A minibinder against a bacterial ester cyclase

The target was a bacterial ester cyclase, with the sequence: MTAVDDITTLRRRREAVVNQHAEAENRHDVKATIATFHRPRYEVNGEPLDGEEAVRELLQGLMDGFPDFHIAMGKMRHADDAVFGEGVITGTHDGEWSGIPATGRRVEFPVVGIFEFDGDRLLCEKVYFDTATVLTQIGVLPAPS

The starting binder had the sequence: SREARRAARRVLRRIRREAKRKGNDDLRIKGHVHVLPDGEYELYVQIYDRKTHKWKILVFELDV

Co-folded model of the target and the binder:
Amino acid sequence: MTAVDDITTLRRRREAVVNQHAEAENRHDVKATIATFHRPRYEVNGEPLDGEEAVRELLQGLMDGFPDFHIAMGKMRHADDAVFGEGVITGTHDGEWSGIPATGRRVEFPVVGIFEFDGDRLLCEKVYFDTATVLTQIGVLPAPS
Amino acid sequence: SREARRAARRVLRRIRREAKRKGNDDLRIKGHVHVLPDGEYELYVQIYDRKTHKWKILVFELDV
Repeated sequence: MTAVDDITTLRRRREAVVNQHAEAENRHDVKATIATFHRPRYEVNGEPLDGEEAVRELLQGLMDGFPDFHIAMGKMRHADDAVFGEGVITGTHDGEWSGIPATGRRVEFPVVGIFEFDGDRLLCEKVYFDTATVLTQIGVLPAPS
Repeated sequence: SREARRAARRVLRRIRREAKRKGNDDLRIKGHVHVLPDGEYELYVQIYDRKTHKWKILVFELDV
């Protein structure tokens, strides 16, 4: 067994977990999404969401607000303890989201996910995106003239 | 703009004071001043309730 082979295998296993996680999100399968964590934890633009109840409410809120939610995962990059994933989220604001009644408007915006690992065990997903972009797309903030 | 930030702080203080008056110690309240394309300012406030795990976003025009 060599260190290079172990690292290559570990990275492939981690990417498989990230893909499984995103695929579950795209099926709107909250239970399956949560099951990809060793212990469910998110951070959303720096706000920690610890435990199954917090994560379930986040995911359910997203899926209720955007019943056609979809994330297209792109390039993945590896650090010693994390996978950095670029992606694009799309959806239609057809339900209440963050207290904002449905607008019927489409969203499409880039996100970065930082998936923190211990070995091949997913510990946390930290999500970063520009909230102002989303609010502009759904018409809560004024669009450029 | 210093004026926009002062206006934003006043709004945030009011929101935080109301939360404290109602005894809700579980709200995480963060404001973001957004410069509009025409140079005007808006504040959007993200509120996360750590007890219910619900999010709310409020938007305010800032008079500056």

All structures and effects described here were computed with a structure prediction model, not measured.

(1) The first design carried p.Pro37Val + p.Tyr48His. In the starting binder, loop residue Pro37 rested on target Pro144, and Tyr48, on the second strand, lay against target Glu47 and Leu49. The variant was predicted to be a far weaker binder than the starting design, which remained the current lead. No reliable binding geometry emerged. The smaller, more polar histidine may have covered Leu49 poorly, but its effect could not be separated from the loss of the proline.

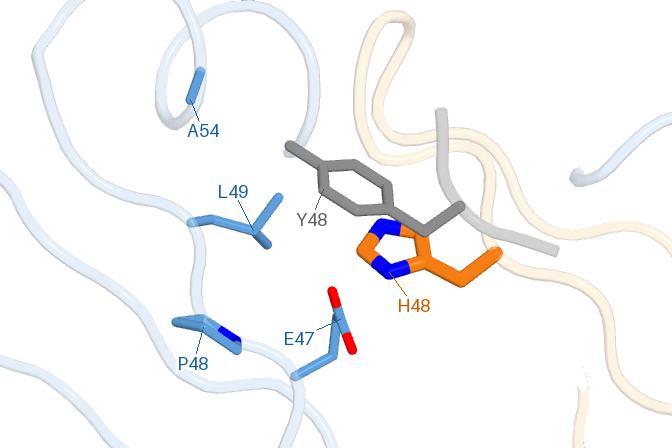
The p.Tyr48His site is shown with the old side chain in gray, the new one in orange, and target Glu47, Pro48, Leu49 and Ala54 in blue. Only one of the repeated predictions is pictured each time, with dashes for its possible hydrogen bonds; only those that persist from model to model count as bonds in the text.

(2) The pair p.His53Tyr + p.Lys56Leu altered the binder's third strand, where His53 lay against Glu53, Ala54 and Glu57 of a target helix and Lys56 grazed target Ser98. For binding, the pair was predicted to be beneficial, and both mutations were carried forward in the current lead. Tyr53 met the same helix residues, while Leu56 only brushed target Ser98 and Gly99. The larger ring plausibly covered the helix better, although leucine may also have helped by stabilizing the strand.

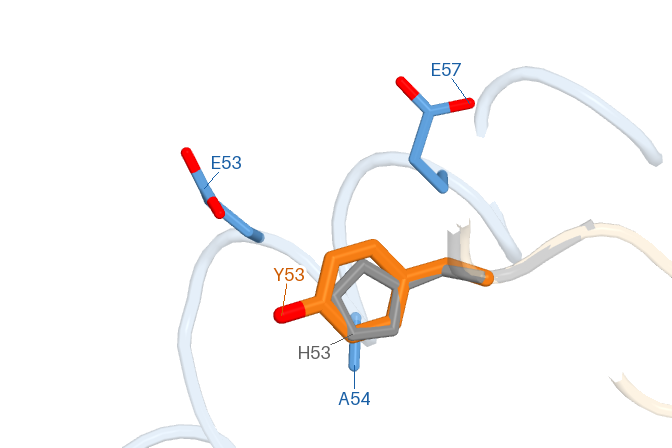
The p.His53Tyr site is shown with target Glu53, Ala54 and Glu57.

(3) In p.Thr52Lys + p.Trp55Lys, lysines replaced a loop threonine that skimmed target Glu57 and a third-strand tryptophan seated on target Val44, Glu47 and Ser98. This variant was expected to show much weaker binding than the current lead. It could not be placed on the target with confidence. A flexible, charged chain was probably a poor substitute for the broad indole ring, though Lys52 may have contributed.

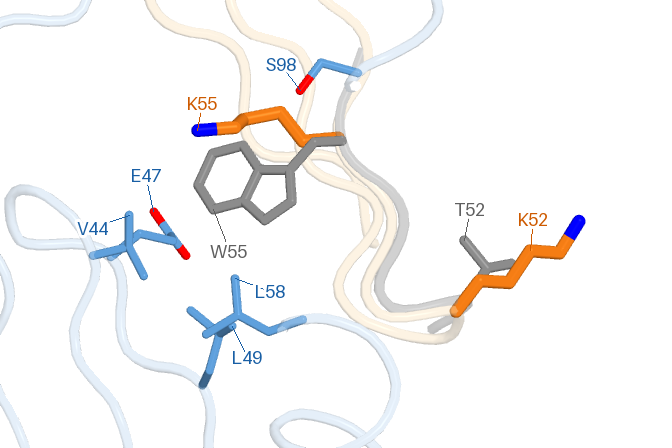
The p.Thr52Lys + p.Trp55Lys variant is overlaid on the earlier pose, with target Val44, Glu47, Leu49, Leu58 and Ser98.

(4) The next design combined p.Lys54Thr + p.Val59Tyr. Binder Lys54 formed a salt bridge with target Glu57, and Val59, further along the third strand, touched target Leu141. With these mutations, the binder was modelled as holding the target far more loosely than the current lead did. Its position was left uncertain. Threonine could not supply the charge for the salt bridge, and tyrosine may have been too bulky for the valine's place; either could account for the result.

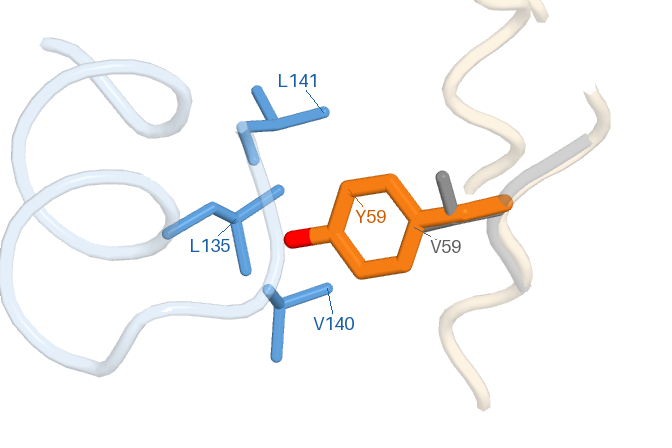
The p.Val59Tyr mutation is overlaid on the earlier pose, with target Leu135, Val140 and Leu141.

(5) The single mutation p.Tyr53Asn removed the ring that lay on target Glu53, Ala54 and Glu57. Relative to the current lead, it made the design a much poorer predicted binder. No dependable complex was obtained. Since nothing else had changed, the loss traced to binder position 53, where a short amide presumably offered the helix too little surface.

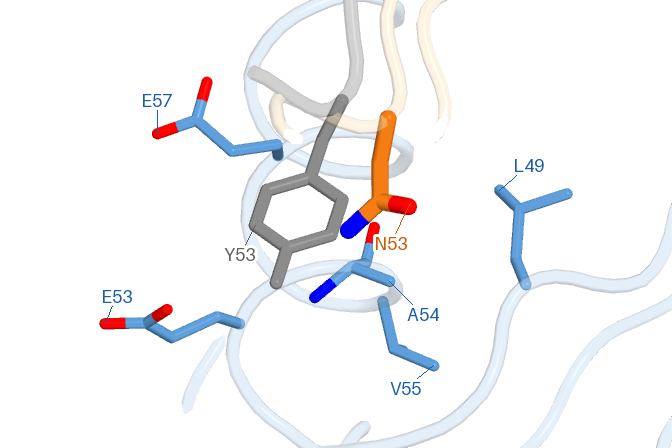
The p.Tyr53Asn variant is overlaid on the earlier pose, with target Leu49, Glu53, Ala54, Val55 and Glu57.

(6) The mutation p.Tyr44Phe took the hydroxyl from a second-strand tyrosine in contact with target Thr131, Ala132, Leu135 and Leu141. It left the computed affinity about unchanged, and the current lead kept its tyrosine. Phe44 touched the same target residues, suggesting that this largely nonpolar patch recognized the ring and had little need of the hydroxyl.

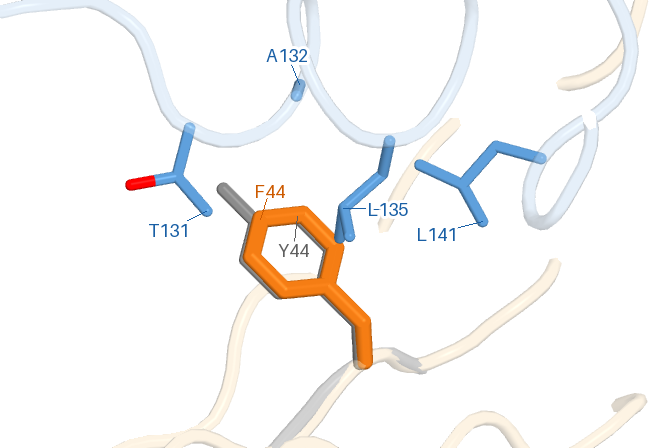
The p.Tyr44Phe site is shown with target Thr131, Ala132, Leu135 and Leu141.

(7) The design p.Arg50Glu + p.Lys54Leu replaced a loop arginine in marginal contact with target Glu47 and the lysine paired with target Glu57. It was a far weaker binder than the current lead in the prediction, with no well-defined placement. Removing positive charges and adding a negative one probably suited this acidic surface badly, although the share of each mutation was unknown.

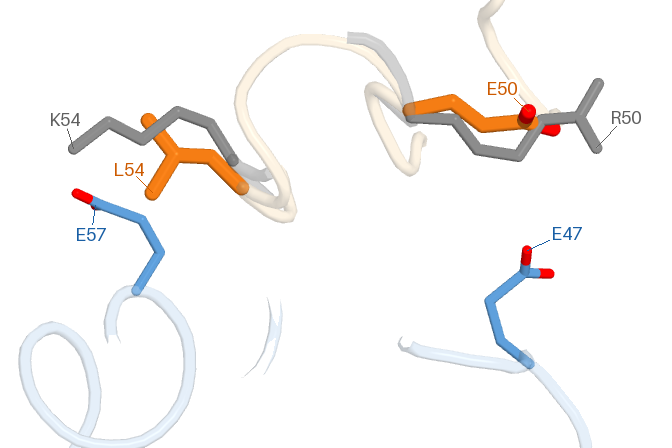
The p.Arg50Glu + p.Lys54Leu variant is overlaid on the earlier pose, with target Glu47 and Glu57.

(8) With p.Tyr53Arg, a long cationic side chain replaced the ring covering target Glu53, Ala54 and Glu57. The mutation was computed to be strongly detrimental to binding relative to the current lead. The binder adopted a different pose, in which Arg53 touched target Leu49, formed a salt bridge with Glu57 and made a backbone hydrogen bond to Ser98. Charge complementarity apparently did not make up for the fit of the aromatic ring against the helix.

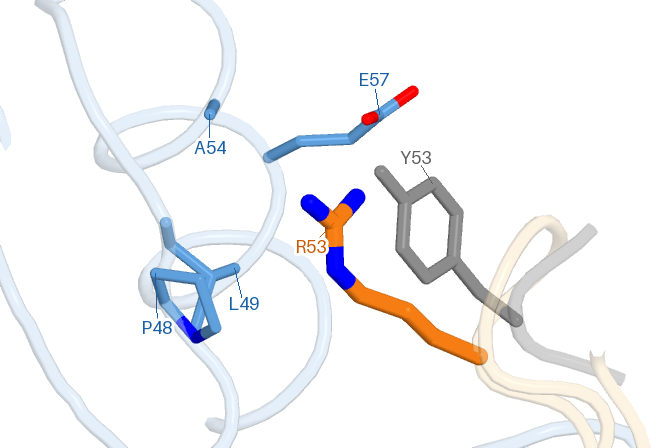
The p.Tyr53Arg site is shown with the earlier binder overlaid on the variant's pose, beside target Pro48, Leu49, Ala54 and Glu57.

(9) The pair p.Trp55Ser + p.Ile57Tyr changed neighbors on one face of the third strand. Trp55 contacted target Val44, Glu47 and Ser98, while Ile57 nestled among target Trp97, Ser98, Ile100 and Leu135, its backbone hydrogen-bonded to that of Ser98. Much weaker binding than that of the current lead was expected, and no trustworthy arrangement was found. Serine may have left a gap, and tyrosine may have crowded the place where the two backbones met.

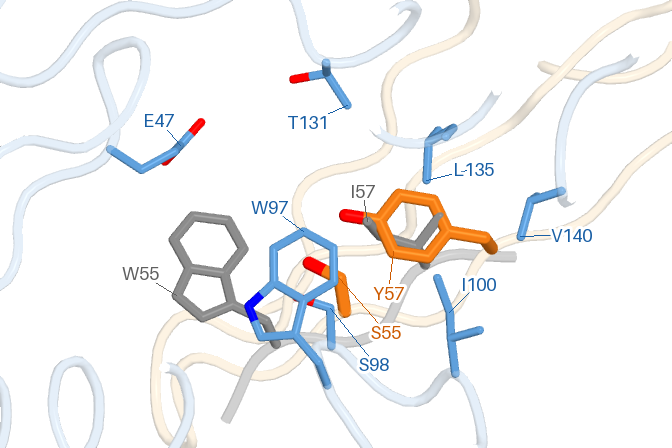
The p.Trp55Ser + p.Ile57Tyr sites are shown with target Glu47, Trp97, Ser98, Ile100, Thr131, Leu135 and Val140.

(10) In p.Arg28Leu + p.Leu56Lys, the first mutation removed a first-strand arginine that lay along target Glu47 and formed a salt bridge with it. The second restored the original lysine where Leu56 brushed target Ser98 and Gly99. This design was predicted to bind more loosely than the current lead. Leu28 still touched Glu47 but could not pair with its charge, and Lys56 kept the same glancing contacts. The lost salt bridge was the likelier cause, though the reversion could not be excluded.

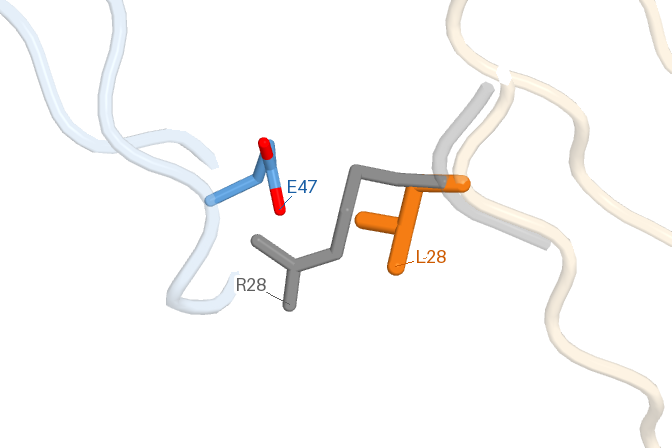
The p.Arg28Leu site is shown with target Glu47.

(11) The mutation p.Tyr53Gln put an amide longer than asparagine in place of the ring on target Glu53, Ala54 and Glu57. Compared with the current lead, it gave a far poorer binder in the model, without a convincing pose. Asparagine, arginine and glutamine had now all fallen short of tyrosine, whereas the original histidine had reached the same helix residues as tyrosine. This suggested a preference for a flat ring over length or polarity.

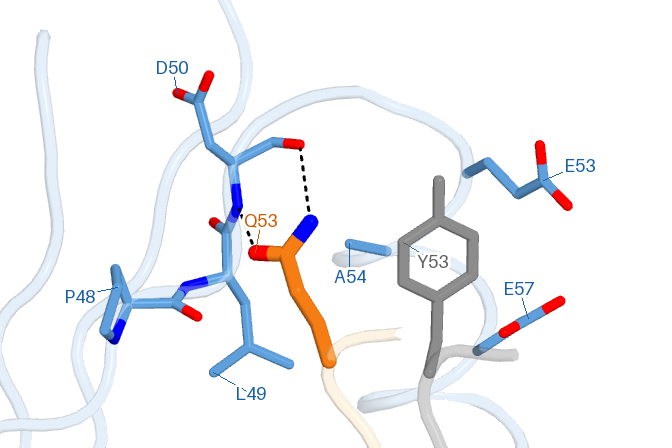
The p.Tyr53Gln site is shown with target Pro48, Leu49, Asp50, Glu53, Ala54 and Glu57.

(12) The design p.Lys30Arg + p.Trp55Phe exchanged a first-strand lysine, salt-bridged to target Glu47, and the tryptophan on target Val44, Glu47 and Ser98. Together the mutations lowered predicted affinity below that of the current lead. Arg30 kept the salt bridge and added a hydrogen bond to the backbone of target Gly46. Phe55 retained Glu47 but traded Val44 and Ser98 for target Leu49 and Leu58. The smaller ring may have replaced the indole only in part, although a cost from Arg30 remained possible.

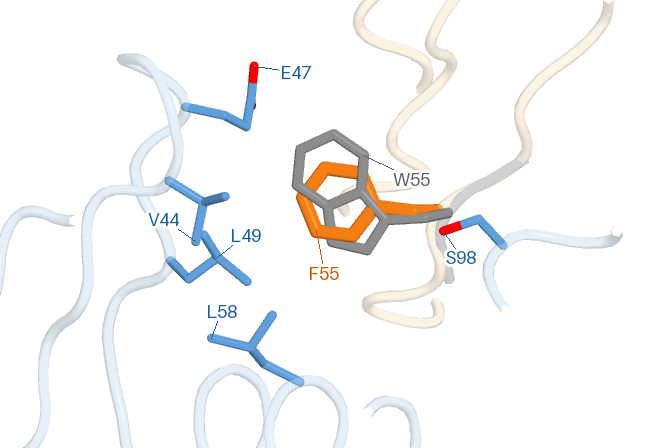
The p.Trp55Phe site is shown with target Val44, Glu47, Leu49, Leu58 and Ser98.

(13) The pair p.His34Met + p.Lys54Arg replaced a first-strand histidine resting on target Leu141 and the lysine that bridged to target Glu57. The variant was computed to be a much weaker binder than the current lead, and its interface could not be reliably assigned. The earlier contacts did not explain this, since methionine ordinarily suits a leucine partner and arginine preserves the charge.

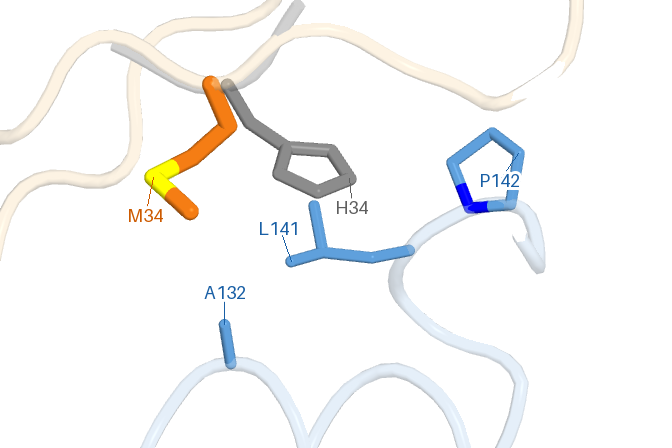
The p.His34Met mutation is overlaid on the earlier pose, with target Ala132, Leu141 and Pro142.

(14) In p.Lys30Arg + p.Tyr48His, both sites faced target Glu47: Lys30 paired with its charge, and Tyr48 lay against it and target Leu49. The combination was predicted to be highly detrimental relative to the current lead, and no secure binding mode emerged. Arg30 had been compatible with a defined complex in design 12, whereas neither design containing His48 gave one. This pointed toward the loss of Tyr48, although that mutation was never examined alone.

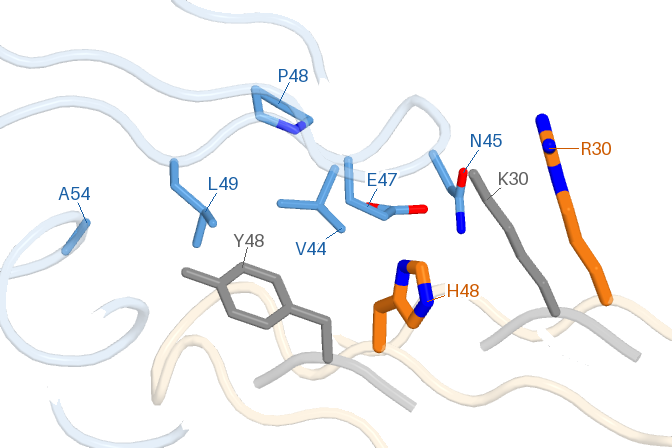
The p.Lys30Arg + p.Tyr48His sites are shown with target Val44, Asn45, Glu47, Pro48, Leu49 and Ala54.

(15) The design p.Tyr53Lys + p.Ile57Leu changed the ring on target Glu53, Ala54 and Glu57 and the isoleucine among target Trp97, Ser98, Ile100 and Leu135. It was expected to bind far more weakly than the current lead, and its placement was unresolved. Loss of the ring could have sufficed, judging from the single mutations at binder position 53, so the tolerance for leucine at position 57 remained unknown.

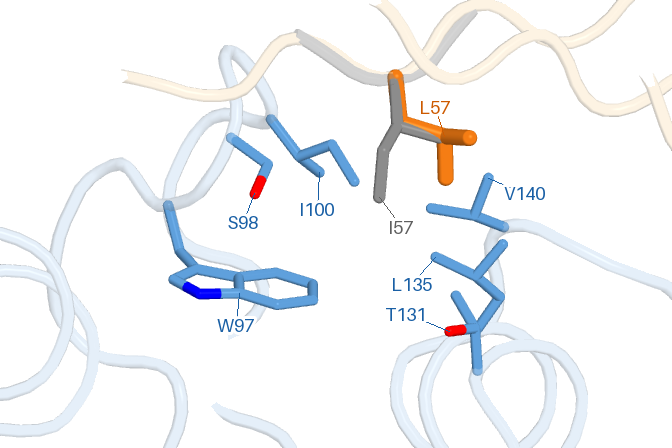
The p.Ile57Leu mutation is overlaid on the earlier pose, with target Trp97, Ser98, Ile100, Thr131, Leu135 and Val140.

(16) The pair p.Tyr44Lys + p.Lys54Arg replaced the ring on target Thr131, Ala132, Leu135 and Leu141, along with the lysine paired with target Glu57. The modelled binding was much looser than that of the current lead, with no credible docking geometry. A charge on the nonpolar patch that had accepted phenylalanine was probably costly. However, Arg54 had also accompanied the large loss in design 13 and may have contributed to both.

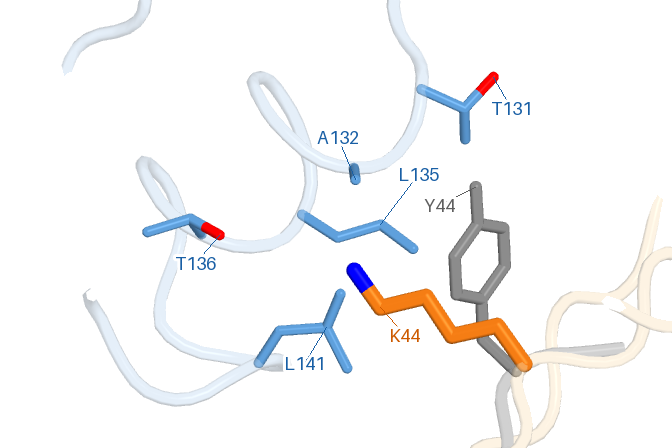
The p.Tyr44Lys mutation is overlaid on the earlier pose, with target Thr131, Ala132, Leu135, Thr136 and Leu141.

(17) The mutation p.Glu42Phe replaced a second-strand glutamate that lay against target Pro142. Relative to the current lead, it made the design a better predicted binder, and it was retained. Phe42 touched both Leu141 and Pro142 of the target, while binder Pro37 lost a contact with target Ser145. An aromatic ring presumably matched this nonpolar stretch of loop better than a carboxylate had.

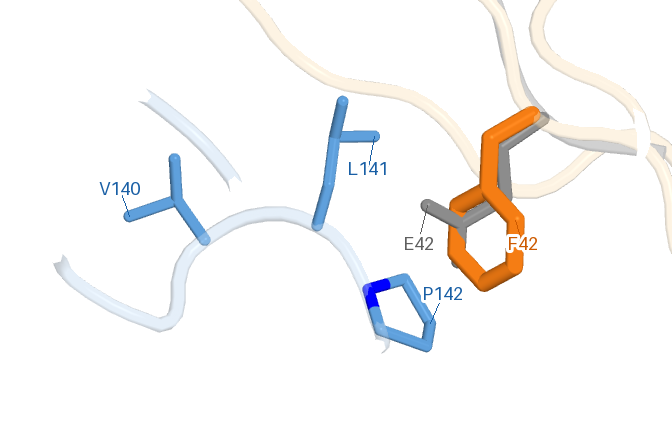
The p.Glu42Phe site is shown with target Val140, Leu141 and Pro142.

The best design overall carried p.Glu42Phe + p.His53Tyr + p.Lys56Leu. It had a confidently modelled interface and was predicted to bind far better than the starting binder. Its sequence was: SREARRAARRVLRRIRREAKRKGNDDLRIKGHVHVLPDGEYFLYVQIYDRKTYKWLILVFELDV

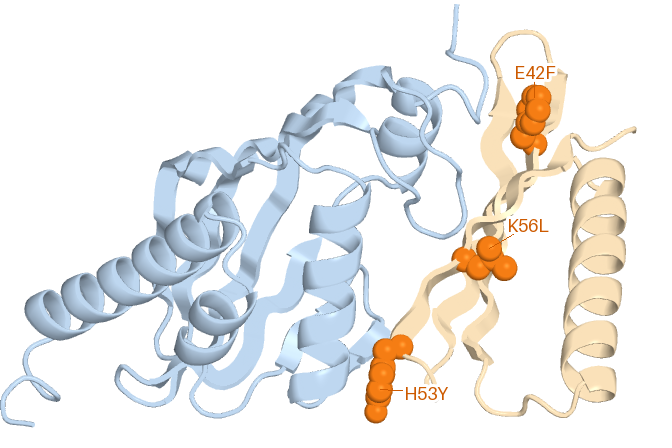
The final complex is shown with the target in pale blue, the binder in pale orange, and the side chains of p.Glu42Phe + p.His53Tyr + p.Lys56Leu as orange spheres.

Taken together, the predictions favored a sheet presenting aromatic and aliphatic side chains, with positive charges opposite the target's glutamates. Single mutations gave the firmest evidence: tyrosine at binder position 53 against the helix bearing target Ala54, phenylalanine at 42 against target Leu141 and Pro142, and either ring at 44 on the patch around target Leu135.

Paired mutations argued less directly for keeping binder Tyr48 and Trp55 over the strand bearing target Glu47, Ile57 and its backbone hydrogen bond beside target Ser98, and His34 and Val59 by target Leu141 and Val140. They likewise supported salt bridges from binder Arg28 to target Glu47 and from binder Lys54 to target Glu57, where even arginine was not shown to be a safe substitute. The predictions disfavored amide or basic side chains at binder position 53, as well as combinations that shrank the interface rings, replaced them with lysine or stripped positive charge from beside the target's glutamates.